# Substitutions in a minibinder against a Moraxella thioredoxin family protein

The target was a thioredoxin family protein from Moraxella.

Target sequence: MSNYLSSQTLKALDQLLDDRHALSRLPKETYQHIYAQILATLGVTNKGWYLLGTEGCHLCHNIQAIIEHALAMTAVPIVFRVLDLADSQDEALIDALGVSIPILLTQDQMMLYPFGLMDVMNLLKSSAVKPWIV

Starting binder sequence: RRRFVAFVARSPRSRRAYEAVRANPRLRRVLERRLERFERIDPESPEGRVRQGRALRHIVIFTLQSAALLAQ

All structures and effects on binding were computed predictions, not measurements.

## p.Arg13Leu and p.Arg57Trp

Together, the binder substitutions p.Arg13Leu and p.Arg57Trp were predicted to impair binding severely. Arg13, in helix 2, had formed salt bridges with target Asp14 and Asp95, while Arg57, in helix 4, had hydrogen-bonded to the backbone of target Ala86. Removing two positive charges probably suited this acidic surface poorly, but the candidate could not be placed reliably. The starting design remained the baseline.

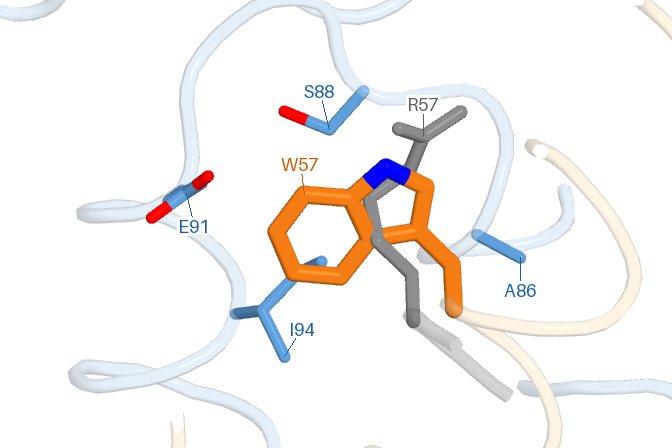
Binder p.Arg57Trp near target Ala86, Glu91 and Ile94, with the old side chain gray, the new one orange and target residues blue. The close-ups each come from a single predicted structure, whose polar contacts are dashed; the text counts only contacts that most of the models share.

## p.Ile61Asn and p.Gln65Arg

With p.Ile61Asn and p.Gln65Arg, predicted affinity was far lower. In helix 4, Ile61 had nestled against target Thr54, Leu85, Ala86 and Ile94, and Gln65 had hydrogen-bonded to the backbone of target Ile101. Polar asparagine may have suited that largely hydrophobic patch badly, although no trustworthy complex emerged to show it.

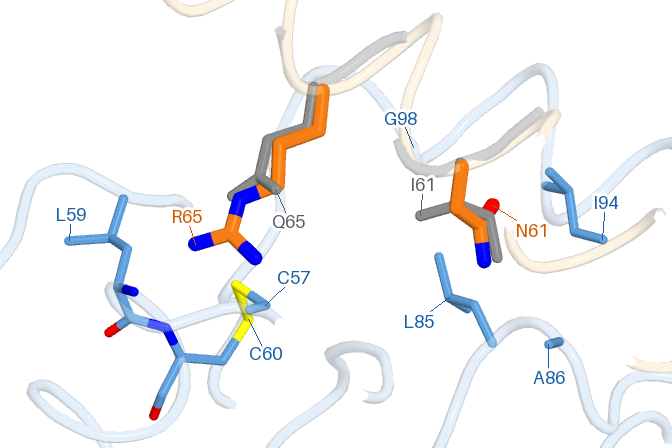
Binder p.Ile61Asn and p.Gln65Arg, overlaid on the baseline pose near target Cys57, Leu85 and Ile94.

## p.Arg13His, p.Arg54Pro and p.Leu64Arg

Combining p.Arg13His, p.Arg54Pro and p.Leu64Arg was predicted to be highly damaging. Binder Arg54 had paired with target Glu55, Asp84 and Asp87, and binder Leu64 had covered target Ile94, Gly98 and Val99. The new arrangement was uncertain, but lost salt bridges, a proline in helix 4 and a charge facing nonpolar groups were all plausible causes.

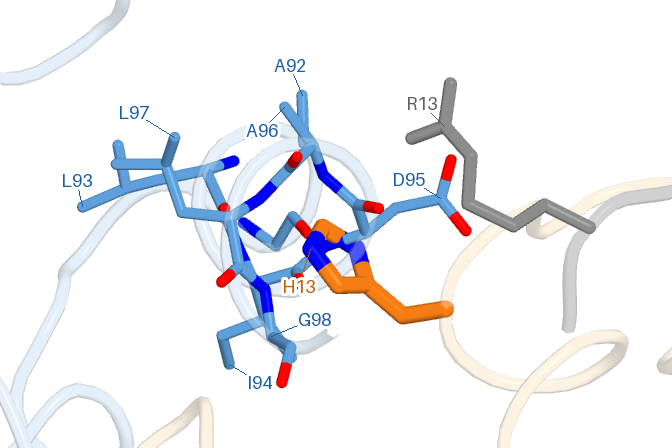
Binder p.Arg13His, superimposed on the baseline pose near target Asp95 and Ala96.

## p.Phe7Tyr and p.Arg13Lys

The pair p.Phe7Tyr and p.Arg13Lys was predicted to be harmless. Tyr7, in helix 1, still rested against target Glu91 and added a hydrogen bond to target Asp95. Binder Lys13 touched that aspartate but lost arginine's salt bridges. Gain and loss may have cancelled, and neither substitution was kept.

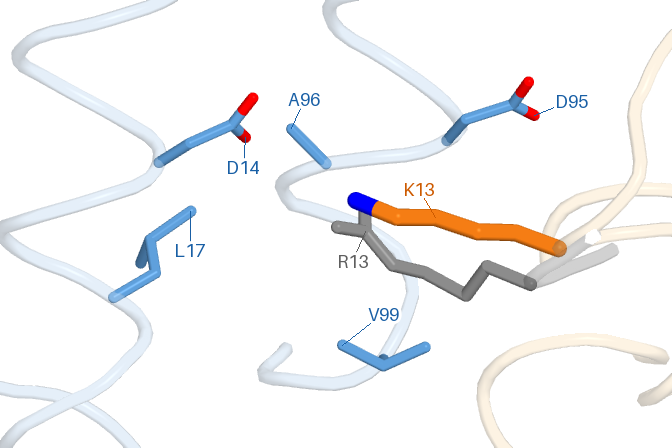
Binder p.Arg13Lys beside target Asp14, Asp95 and Val99.

## p.Ser14Asn, p.Arg57Tyr and p.Leu64Tyr

The substitutions p.Ser14Asn, p.Arg57Tyr and p.Leu64Tyr were predicted to destabilize the complex greatly. Ser14, in helix 2, had hydrogen-bonded to target Asp95, while binder Arg57 and Leu64 had both met target Ile94. Two aromatic rings might have crowded that area, but without a dependable structure the cause stayed open.

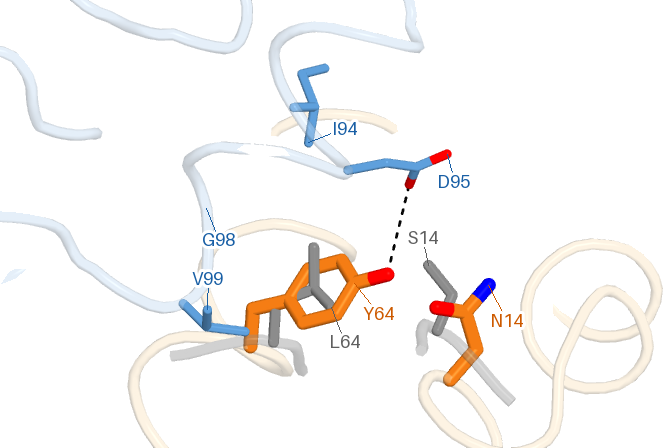
Binder p.Leu64Tyr and p.Ser14Asn with target Ile94, Asp95 and Val99.

## p.Ala9Glu, p.Val50Pro and p.Gln65Ser

After p.Ala9Glu, p.Val50Pro and p.Gln65Ser, predicted affinity was essentially unchanged. Binder positions 9 and 50 made no lasting target contact before or after. Binder Ser65 still touched target Ile101 without the backbone hydrogen bond, suggesting that this bond was dispensable. The baseline stood.

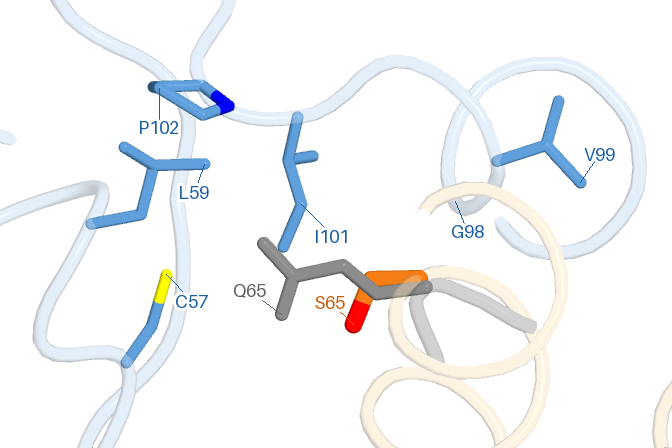
Binder p.Gln65Ser near target Cys57 and Ile101.

## p.Ser14Asn, p.Arg57Val and p.Ile61Val

A candidate carrying p.Ser14Asn, p.Arg57Val and p.Ile61Val was predicted to bind much more weakly, and its placement was unresolved. Valine cannot replace arginine's side-chain hydrogen bond, and shortening both helix 4 residues may have left target Ala86 and Ile94 poorly covered.

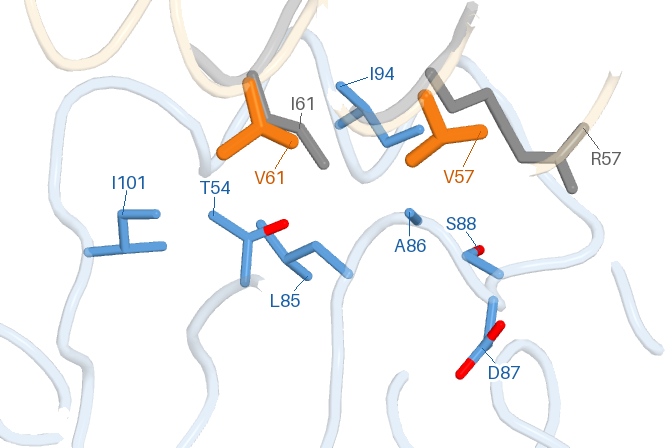
Binder p.Ile61Val and p.Arg57Val, overlaid on the baseline pose near target Leu85, Ala86 and Ile94.

## p.Ile61Met and p.Leu69Lys

Introducing p.Ile61Met and p.Leu69Lys was predicted to be very harmful. Binder Met61 reached target Gly98 and Ile101 but left Ala86, and binder Lys69 lost leucine's faint contact with target Leu59. Binder Gln65 switched its hydrogen bond to target Gly98, and binder Ala68 parted from target Val99. The longer, unbranched methionine may have unsettled helix 4, though its effect was not isolated.

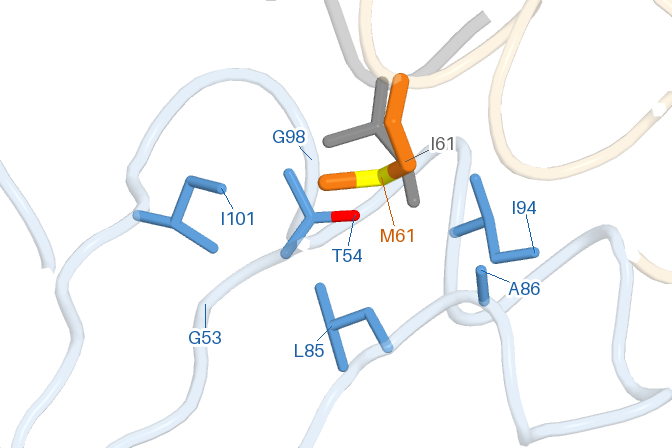
Binder p.Ile61Met among target Thr54, Leu85, Ile94 and Ile101.

## p.Ile61Tyr and p.Leu64Thr

Pairing p.Ile61Tyr with p.Leu64Thr was predicted to impair binding sharply. No convincing complex was obtained. Both original side chains had lain against target Ile94, and one bulkier and one smaller, more polar replacement probably spoiled that hydrophobic fit.

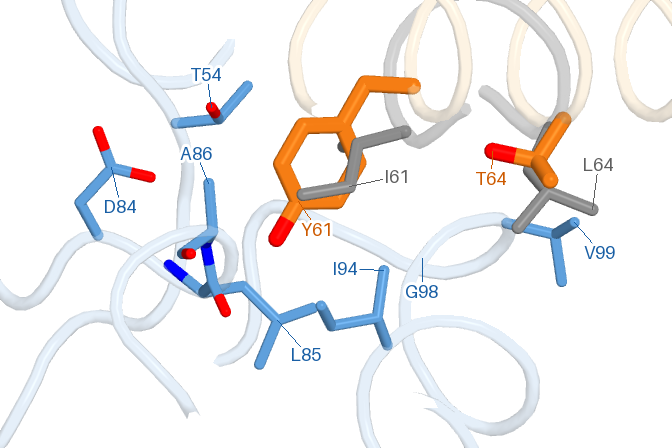
Binder p.Ile61Tyr and p.Leu64Thr with target Leu85, Ile94 and Val99.

## p.Phe7Met, p.Arg13Val and p.Ala68Phe

For p.Phe7Met, p.Arg13Val and p.Ala68Phe, predicted affinity was lower. Binder Met7 and Phe68 retained their predecessors' target partners, Glu91 and Val99 respectively. Binder Val13 only grazed target Asp95 and Val99, making the loss of arginine's salt bridges and hydrogen bond a likely contributor.

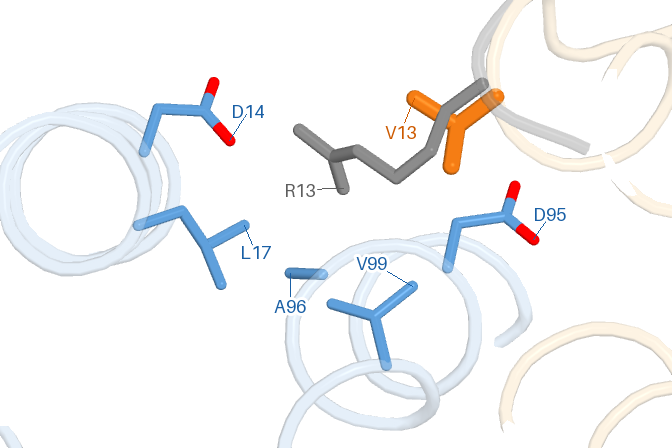
Binder p.Arg13Val near target Asp14, Asp95 and Val99.

## p.Phe7Tyr, p.Arg13Val and p.Ala68Trp

The combination of p.Phe7Tyr, p.Arg13Val and p.Ala68Trp was predicted to be damaging. Binder Tyr7 again hydrogen-bonded to target Asp95, and Trp68, in helix 4, extended to target Tyr113 and Pro114. These additions apparently did not make up for the polar contacts lost at binder position 13.

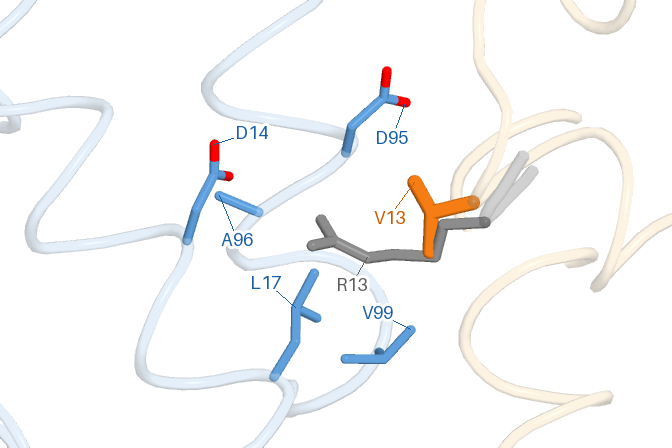
Binder p.Arg13Val beside target Asp14, Leu17 and Asp95.

## p.Arg13His and p.Val60Leu

Jointly, p.Arg13His and p.Val60Leu were predicted to destabilize the complex. Leu60, in helix 4, met target Ile94 more fully than valine had. However, binder His13 retained only target Val99, and binder Ser11 lost its hydrogen bond to target Asp95. Shorter and mostly neutral, histidine seemed a poor partner for the aspartates.

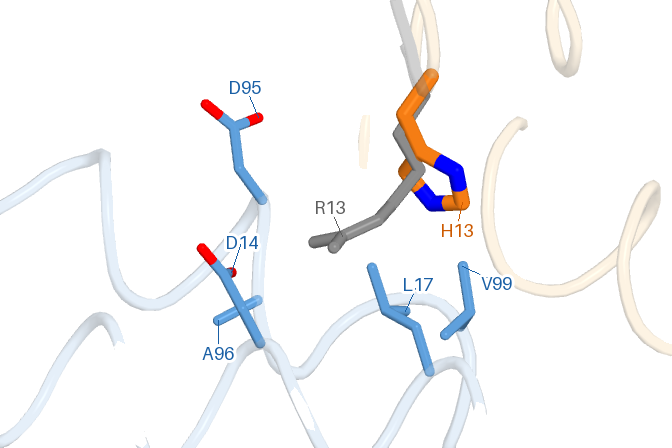
Binder p.Arg13His with target Asp14, Asp95 and Val99.

## p.Phe7Arg and p.Arg37Ala

Together, p.Phe7Arg and p.Arg37Ala were predicted to improve binding greatly, and this candidate became the baseline. Binder Arg7 kept the packing against target Glu91 while adding salt bridges to target Glu91 and Asp95. That aspartate gave up its salt bridge to binder Arg13 and its hydrogen bond to binder Ser14. Position 37, in helix 3, had no persistent target contact either way. The new charge pairing was therefore the likelier explanation, although neither substitution was tested alone.

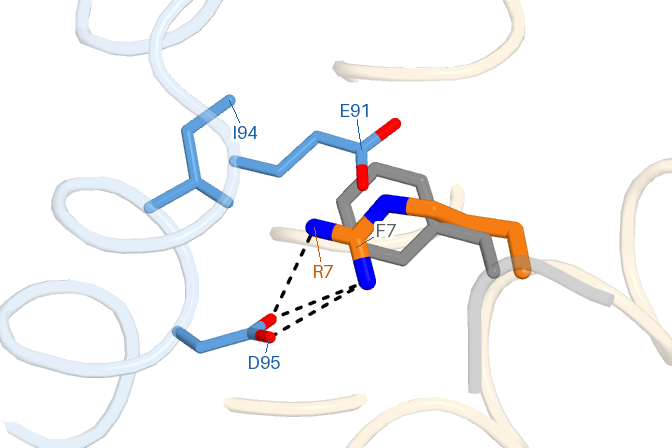
Binder p.Phe7Arg beside target Glu91, Ile94 and Asp95.

## p.Arg57Phe and p.Val60Leu

With p.Arg57Phe and p.Val60Leu, predicted affinity fell far below that of the new baseline. Both new side chains lay against target Ile94, but phenylalanine could not reproduce arginine's hydrogen bonds to the target backbone at Ala86 and Ser88. Binder Ser11 also lost its bond to target Asp95, as in the other Leu60 candidate. Hydrophobic contact apparently could not replace these polar links.

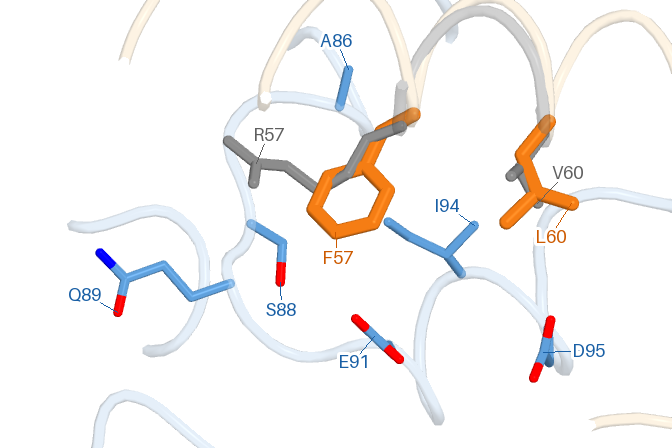
Binder p.Arg57Phe and p.Val60Leu near target Ala86, Ser88 and Ile94.

## p.Arg7Ala and p.Gln65His

The pair p.Arg7Ala and p.Gln65His was predicted to be harmful. Binder Ala7 no longer engaged the target, while binder His65 leaned on target Cys57 and Ile101. Binder Arg13 and Ser14 recovered their earlier bonds to target Asp95, seemingly without compensating for the missing Arg7 salt bridges.

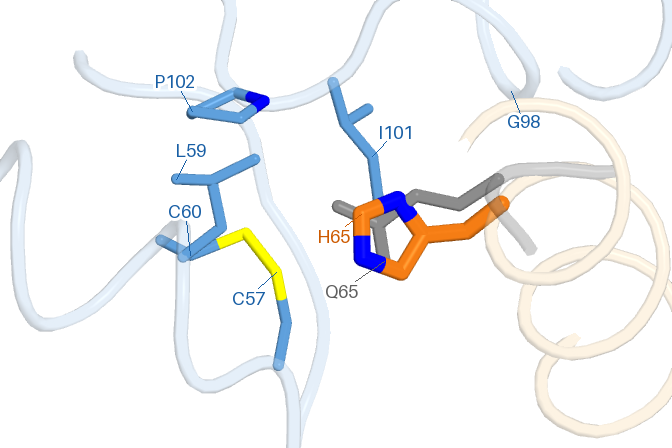
Binder p.Gln65His beside target Cys57 and Ile101.

## p.Ser11Pro, p.His58Tyr and p.Gln65Phe

Adding p.Ser11Pro, p.His58Tyr and p.Gln65Phe was predicted to destabilize the complex severely. Ser11, in a binder loop, had hydrogen-bonded to target Asp95, and His58, in helix 4, to target Thr54 and Asp84. Proline cannot donate a hydrogen bond and the larger rings may have fitted poorly, but the pose was too uncertain to tell.

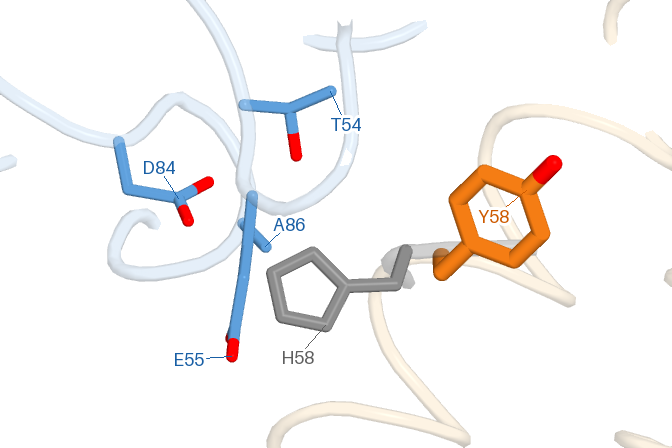
Binder p.His58Tyr, superimposed on the baseline pose near target Thr54, Glu55 and Asp84.

## p.Arg1Gly, p.Arg33Ala and p.Gln65His

Combining p.Arg1Gly, p.Arg33Ala and p.Gln65His was predicted to be advantageous, and all three were kept. Binder His65 traded glutamine's hydrogen bond for contact with target Cys57 while staying against target Ile101. Binder His58 lost its contacts with target Asp84 and Ala86 but settled against target Thr54. Binder positions 1 and 33 had no stable target partners before or after. Since His65 had also appeared in a candidate with lower predicted affinity, the contacts did not establish which substitution helped.

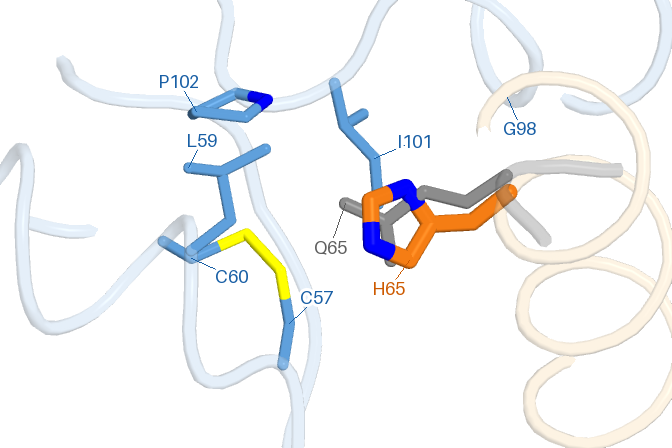
Binder p.Gln65His near target Cys57, Leu59 and Ile101.

## The resulting design and the target's preferences

The best design carried p.Arg1Gly, p.Phe7Arg, p.Arg33Ala, p.Arg37Ala and p.Gln65His. Its predicted affinity was far higher than the starting design's, and its interface was modelled with confidence.

Final binder sequence: GRRFVARVARSPRSRRAYEAVRANPRLRRVLEARLEAFERIDPESPEGRVRQGRALRHIVIFTLHSAALLAQ

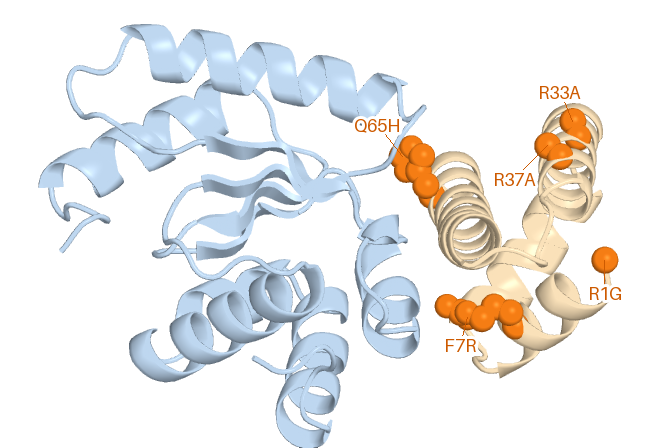
The whole final complex, with the target pale blue, the binder pale orange and side chains that differ from the start as orange spheres.

The predictions favored arginines facing the target's acidic groups: binder Arg7 at target Glu91 and Asp95, binder Arg13 at target Asp14, and binder Arg54 at target Glu55, Asp84 and Asp87. Binder Arg10 also paired with target Glu91 but was never varied. Hydrogen bonds from binder Ser11, Arg57 and His58 completed this polar network.

Against the hydrophobic patch around target Leu85, Ile94 and Val99, the predictions favored the branched aliphatic side chains of binder Ile61 and Leu64. Binder position 65 was more permissive, accommodating glutamine, serine or histidine beside target Ile101.

They disfavored candidates that removed the positive charge at binder positions 7, 13, 54 or 57, reshaped positions 61 or 64, or put proline at a contact site. Because substitutions always came in groups, each of these preferences remained an inference.